Scientist: The target is a uracil DNA glycosylase superfamily protein from Pseudomonadota: MSVGNIDRIKRAVLAQSGIVDKPGKVLYSAGDTLRPHDIYFMGIKPGGTLPTTIRQSLNDLDDGRNEYLDYSWEGRPPGEQKLQKQVRRFLGGLGFDVRGVPASNIVFTRERTVGLHPDLDGDALQSWPIHVEIIDIVKPKAIVAYGSGDKQSPFSYLRDFLCPAEIESIHSEQGNFWCHRFSVEYQGRSLNVVAVPHLTRYSPYTKPAVMRWVAEWIEKAV

The starting minibinder is: MSRSEIRRHRAKLMARLKKRAAALQDKGEGMSPDERRQLAFIERLIRRLRALIRLDRLRDRRDRRR

Colleague: Every structure and outcome here is computed, with no laboratory measurement behind it.

Scientist: Where does changing binder Ser2 to Thr and His9 to Ala leave us relative to the start?

Colleague: Far behind in predicted binding. Ser2 has no steady contact, while His9, on the first helix, hydrogen-bonds to and rests against target Arg159. The mutant has no reliable pose, so the cause is unclear. The start remains the incumbent, our best so far.

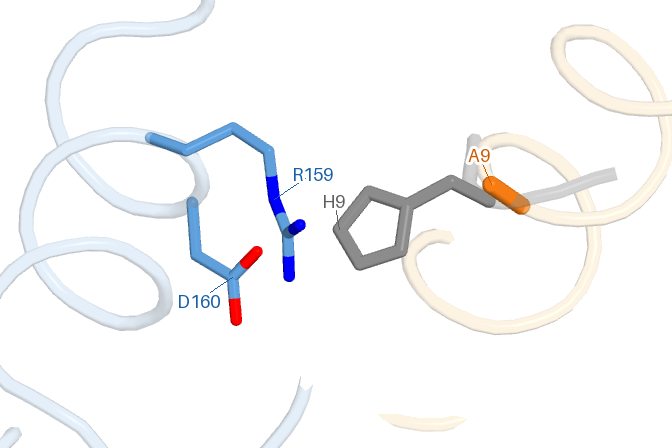
His9 to Ala, overlaid on the earlier pose near Arg159 and Asp160, with the old side chain gray, the new orange and target residues blue. Throughout, dashed lines are the polar contacts of just the one model drawn; the description keeps to bonds found in a majority of the models.

Scientist: How do Leu13 to Met and Phe41 to Trp look?

Colleague: Poor, with much weaker predicted binding. Leu13 lies against target Asp160, and Phe41, on the second helix, sits among the target's hydrophobic Leu125, Trp128 and Phe161. Tryptophan may be too bulky there, but the mutant cannot be placed confidently.

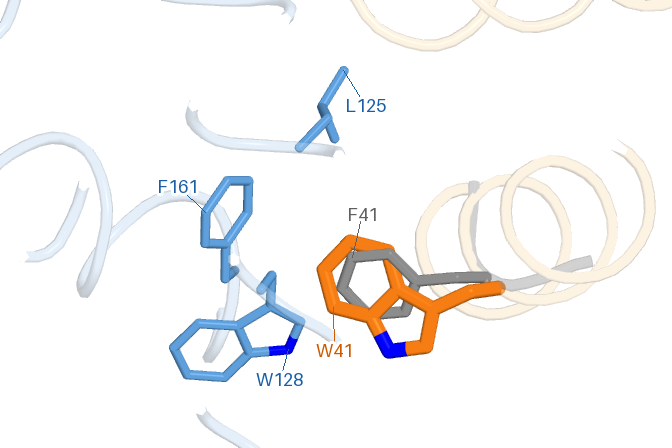
Phe41 to Trp, overlaid on the earlier pose near Leu125, Trp128 and Phe161.

Scientist: Claim: Arg37 to Phe with Arg48 to Glu makes a better binder. Agree?

Colleague: Disagree; it is predicted to be far worse, with no trustworthy pose. Arg37 only grazes the target, but Arg48 hydrogen-bonds to the backbone of target Leu162 and Cys163. Glutamate cannot donate such bonds, which may contribute.

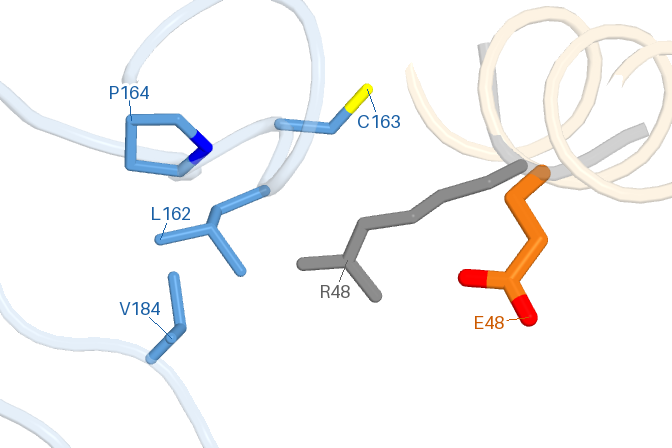
Arg48 to Glu, overlaid on the earlier pose near Leu162, Cys163 and Pro164.

Scientist: Is the mutant with Ile6 to Ala and Leu13 to Phe predicted to be better?

Colleague: No, much worse. Ile6 just brushes target Ala165, and a rigid ring may fit poorly where Leu13 meets target Asp160. With the docking uncertain, neither change can be singled out.

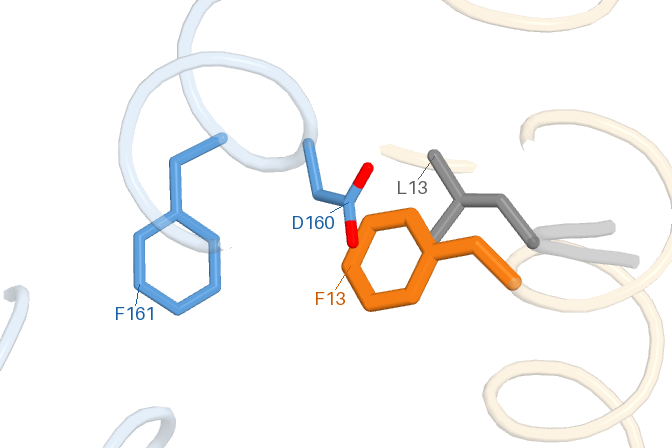
Leu13 to Phe, near Asp160 and Phe161.

Scientist: Where do Ile6 to Leu and His9 to Ala stand against the incumbent?

Colleague: Far ahead in the prediction, making this the new incumbent. Leu6 packs against target Arg159, which Ala9 now only skims. Binder Met1 gains contact with target Phe155, while Arg48 loses its bond to target Cys163. Perhaps leucine fills space that histidine vacates. Ala9 also appeared in the first mutant, so its effect seems to depend on context.

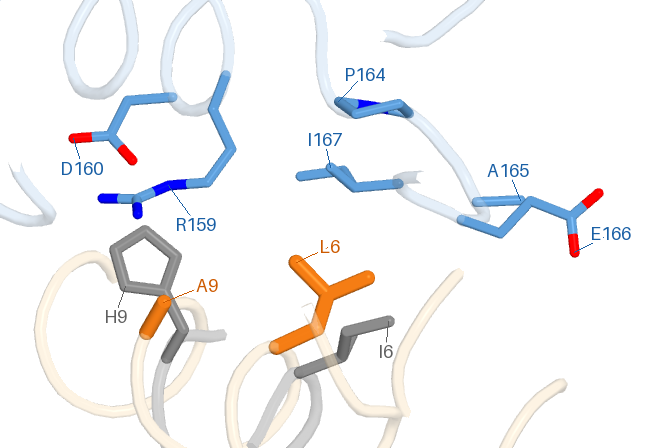
Ile6 to Leu and His9 to Ala, near Arg159, Asp160 and Ala165.

Scientist: What is the outlook for Arg20 to Met and Asp34 to Asn?

Colleague: Poor; predicted binding drops sharply. Met20 keeps arginine's contact with target Leu125 but loses the salt bridge to Asp119. Asn34 trades a bond to target Gly18's backbone for contacts with Gln16 and Gln126. Losing either charge could be responsible.

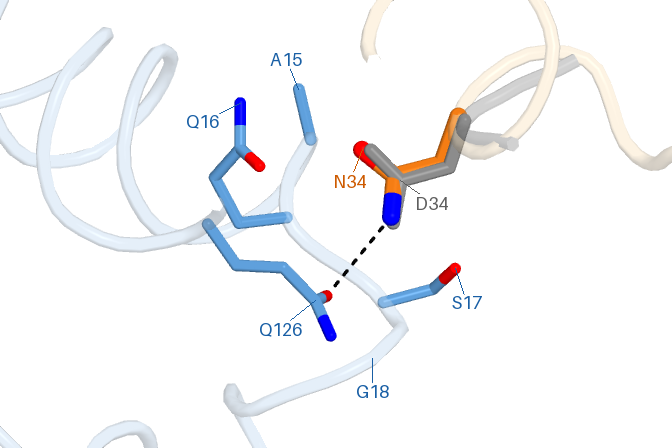
Asp34 to Asn, near Gln16, Ser17, Gly18 and Gln126.

Scientist: Suppose I claim that Glu29 to Asp with Asp60 to Asn binds better.

Colleague: I disagree; it is predicted to be about equal, so the incumbent stays. Neither position, one in a loop and one on the second helix, steadily touches the target before or after.

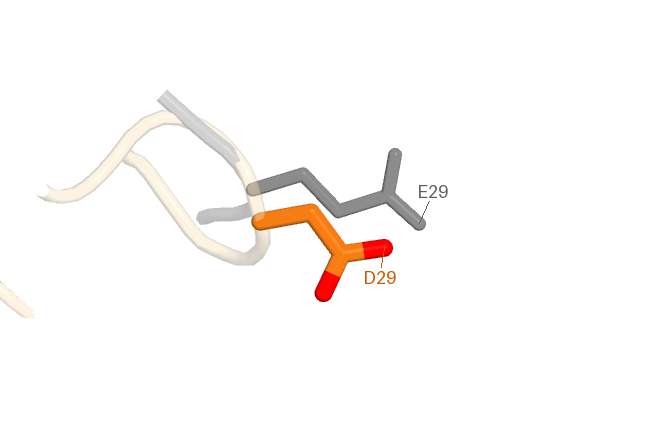
Glu29 to Asp, with no target residue close enough to draw.

Scientist: Do Arg16 to Glu and Arg20 to Lys give a better predicted binder?

Colleague: No, a far worse one, without a dependable pose. In the incumbent, Arg16 forms salt bridges with target Asp121 and Asp160, and Arg20 with Asp119. Glutamate is probably repelled by this acidic patch, and the shorter lysine may reach less well.

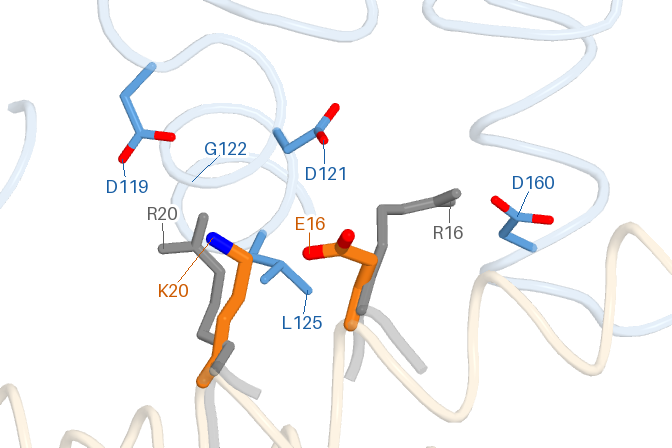
Arg16 to Glu and Arg20 to Lys, near Asp119, Asp121 and Asp160.

Scientist: Where does the mutant with Leu6 to Met and Ala9 to Val fall?

Colleague: Behind the incumbent, as modelled. Met6 moves from target Arg159 to Ile167, and Val9 takes over against Arg159. Binder Met1 shifts its backbone bond from target Ser169 to Ile167. Arg48 regains its Cys163 bond, but Arg16 loses its bridge to target Asp121. The larger valine may nudge the helix.

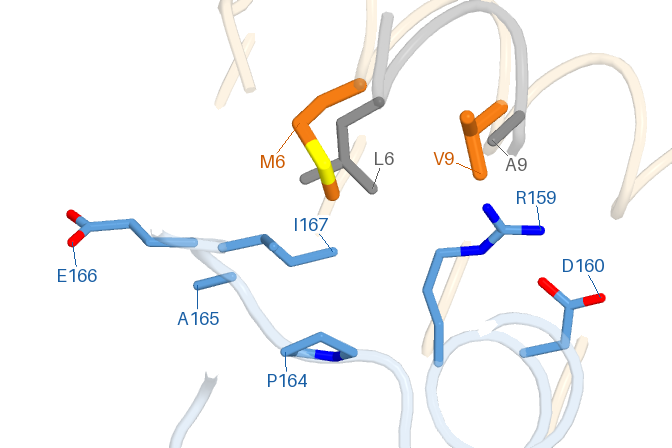
Leu6 to Met and Ala9 to Val, near Arg159 and Ile167.

Scientist: How do Arg16 to Tyr and Arg37 to Glu look for binding?

Colleague: Promising: predicted binding improves, and this becomes the incumbent. Tyr16 gives up the salt bridges to lie against target Asp121 and Leu125. Glu37 exchanges a bond to target Ala15's backbone for one to Gln16, and rests on Pro129. Binder Asp34 and Arg48 gain bonds to target Gln126 and Cys163, respectively, though Ile42 leaves Leu125. Either change could drive the gain.

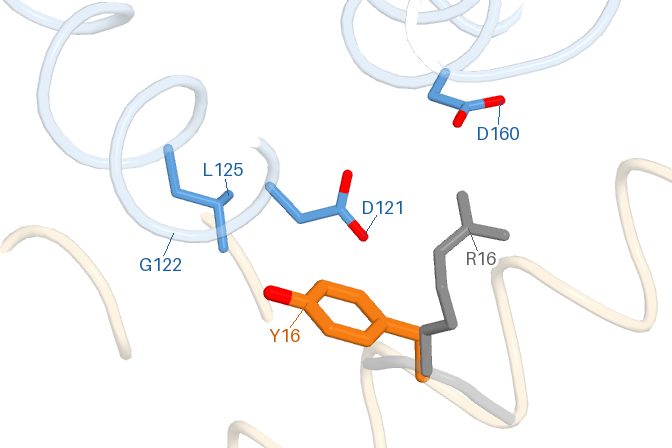
Arg16 to Tyr, near Asp121, Leu125 and Asp160.

Scientist: Claim: Arg10 to Tyr with Gln38 to Tyr beats the incumbent.

Colleague: Disagree; expected binding is far weaker. Arg10 bonds to the backbone of target Pro164 and Ala165. Tyr10 keeps only the Pro164 bond, while leaning on Arg159 and Cys163. Tyr38 retains target Leu125 and adds Gln126, but binder Arg20 loses Leu125, and Asp34 loses contacts with target Gln16 and Ser17. The rings may displace their neighbours.

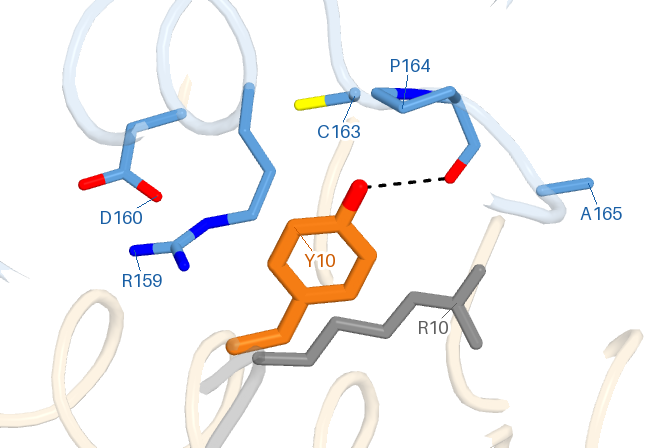
Arg10 to Tyr, near Arg159, Cys163, Pro164 and Ala165.

Scientist: Is Gln38 to Leu with Phe41 to Thr predicted to be an improvement?

Colleague: No, it is much worse. Leu38 still meets target Leu125, but Thr41 hardly reaches it and abandons Trp128 and Phe161. Binder Asp34 also loses bonds to target Gln126 and the Ser17 backbone. Small, polar threonine probably leaves the hydrophobic patch underfilled, though Leu38 may share the blame.

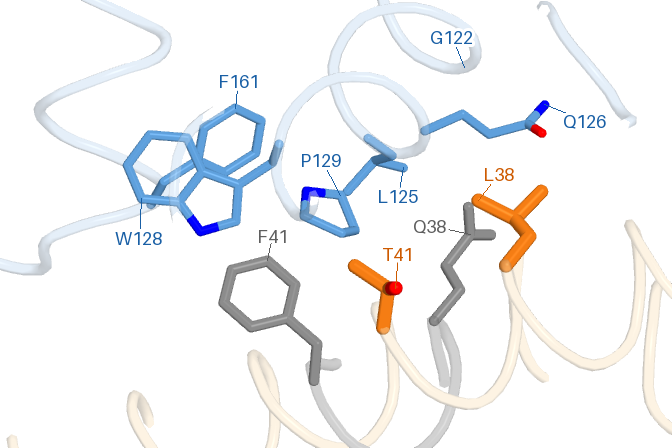
Gln38 to Leu and Phe41 to Thr, near Leu125, Trp128 and Phe161.

Scientist: Where do Arg20 to Asn and Glu37 to His put us?

Colleague: Far behind, by the prediction, with no convincing pose. Asparagine may be too short to match Arg20's contact with target Leu125, and histidine may not reproduce Glu37's fit against target Gln16 and Pro129.

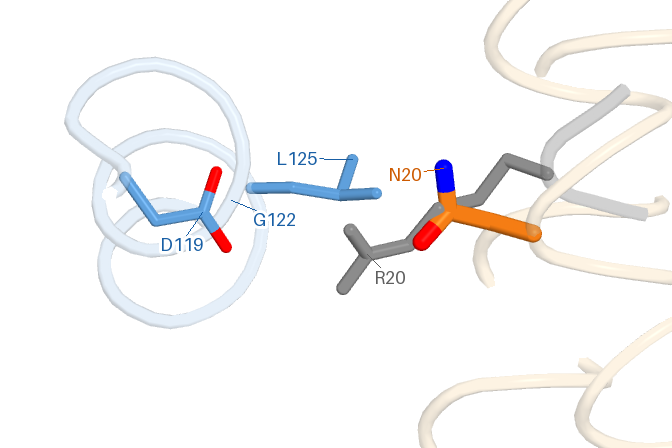
Arg20 to Asn, near Asp119, Gly122 and Leu125.

Scientist: How about Arg20 to Thr and Asp34 to Lys?

Colleague: Poor; computed binding deteriorates greatly, and the placement is uncertain. Position 20 is shortened, and Asp34 accepts hydrogen bonds from target Ser17 and Gln126, a job that lysine's side chain cannot do.

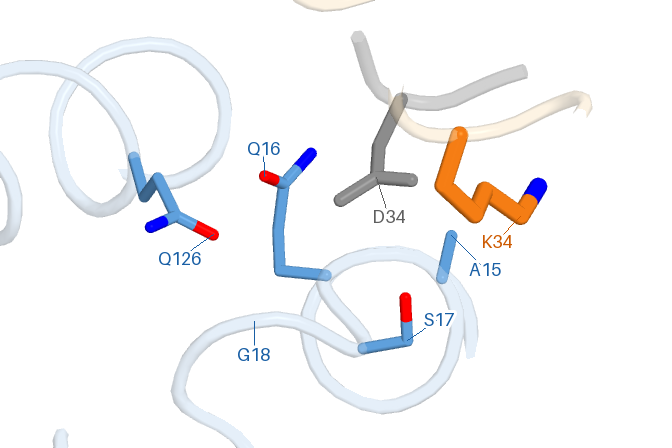
Asp34 to Lys, near Gln16, Ser17 and Gln126.

Scientist: Agree or disagree: Arg10 to Leu with Asp34 to Asn binds better?

Colleague: Disagree; the prediction is far worse and offers no firm pose. Leucine cannot make Arg10's bonds to the target backbone, and neutral asparagine may be a weaker partner for target Ser17.

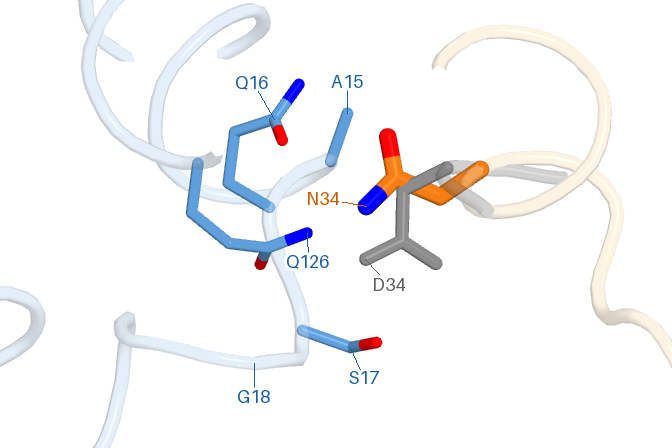
Asp34 to Asn, overlaid on the earlier pose near Gln16, Ser17 and Gln126.

Scientist: Are Glu37 to Ile and Arg48 to Ile predicted to help?

Colleague: No, together they hurt badly, and no reliable pose emerges. Isoleucine's side chain cannot hydrogen-bond, so it would forfeit Glu37's link to target Gln16 and Arg48's to the target's Cys163 backbone.

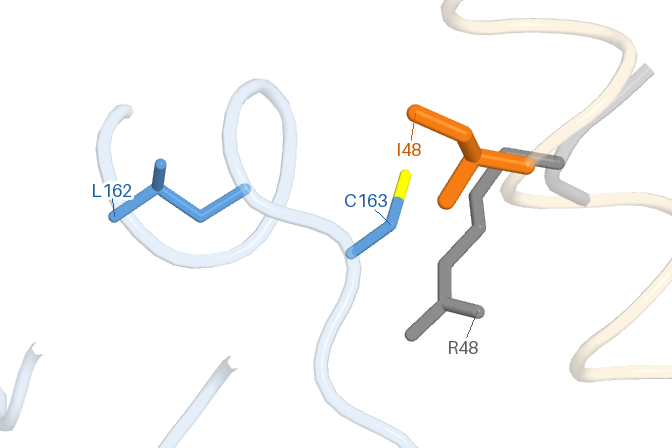
Arg48 to Ile, overlaid on the earlier pose near Leu162 and Cys163.

Scientist: How do Glu37 to Arg and Gln38 to Leu compare with the incumbent?

Colleague: Far behind in modelled binding. Arg37 returns to target Ala15's backbone, leaving Gln16 and Pro129, while Leu38 stays on Leu125. Binder Asp34 loses target Gln126, and Arg48's bond shifts from target Cys163 to Phe161. That suggests Glu37 matters, but Leu38 confounds the comparison.

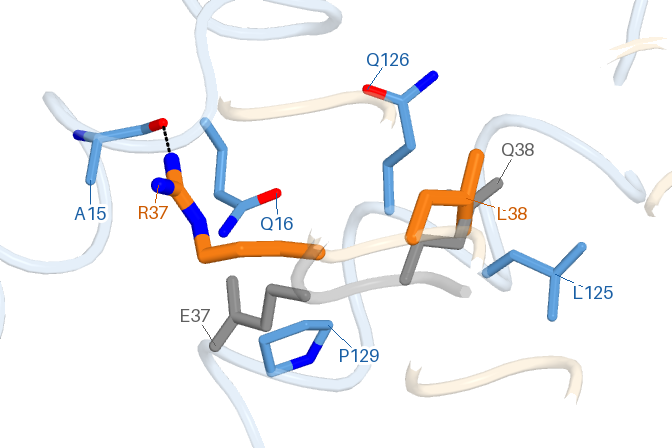
Glu37 to Arg and Gln38 to Leu, near Ala15, Gln16, Leu125 and Pro129.

Scientist: How do Glu37 to Gln and Leu45 to Ile look?

Colleague: Poor, with a large predicted loss. Gln37 keeps target Gln16 and Pro129, and Ile45 keeps Phe161, although binder Asp34 loses target Gln16 and Gln126. The contacts hardly explain so large a drop; the missing charge or isoleucine's branching might.

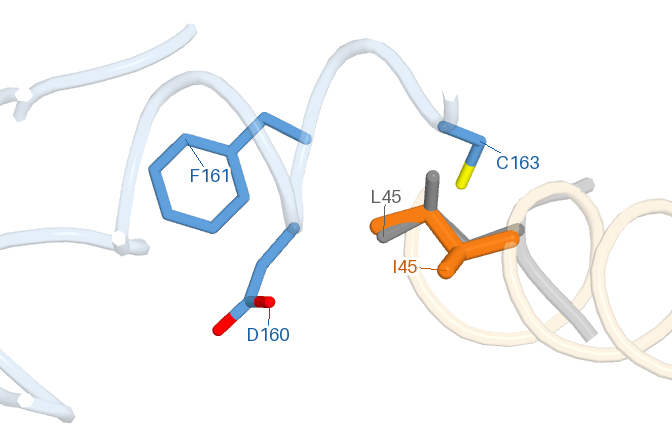
Leu45 to Ile, near Asp160, Phe161 and Cys163.

Scientist: Which design is best overall?

Colleague: The one carrying Ile6 to Leu, His9 to Ala, Arg16 to Tyr and Arg37 to Glu. It has a confidently modelled interface and is predicted to bind far better than the start: MSRSELRRARAKLMAYLKKRAAALQDKGEGMSPDEREQLAFIERLIRRLRALIRLDRLRDRRDRRR

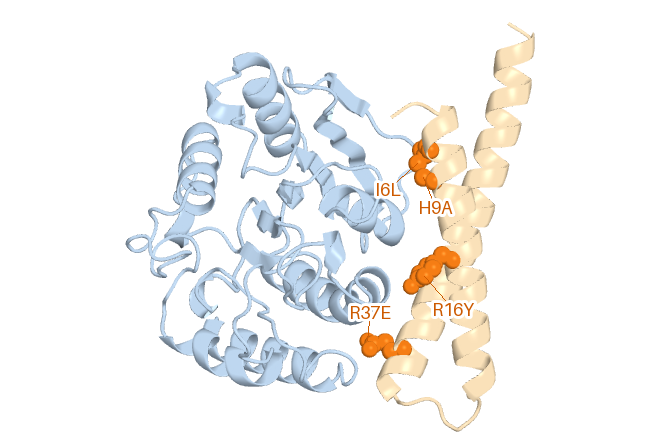
The final complex, with the target pale blue, the binder pale orange and side chains that differ from the start as orange spheres.

Scientist: What does this target want from a binder?

Colleague: Changes came in pairs, so individual preferences are inferences. On the first helix, the predictions favor Leu6 with a small Ala9 against target Arg159, Leu13 against Asp160, and an aromatic Tyr16 and a long Arg20 against Leu125. On the second, they favor Phe41 and Leu45 on the hydrophobic patch around target Phe161, with Gln38 beside Leu125.

Around that core, they favor acidic Asp34 and Glu37 facing the target's Gln16, Ser17 and Gln126 region, and Arg10 and Arg48 donating hydrogen bonds to its backbone from Cys163 to Ala165. They argue against resizing Phe41, shortening Arg20, removing those acids or donors, and placing an acid at position 16, beside the target's aspartates.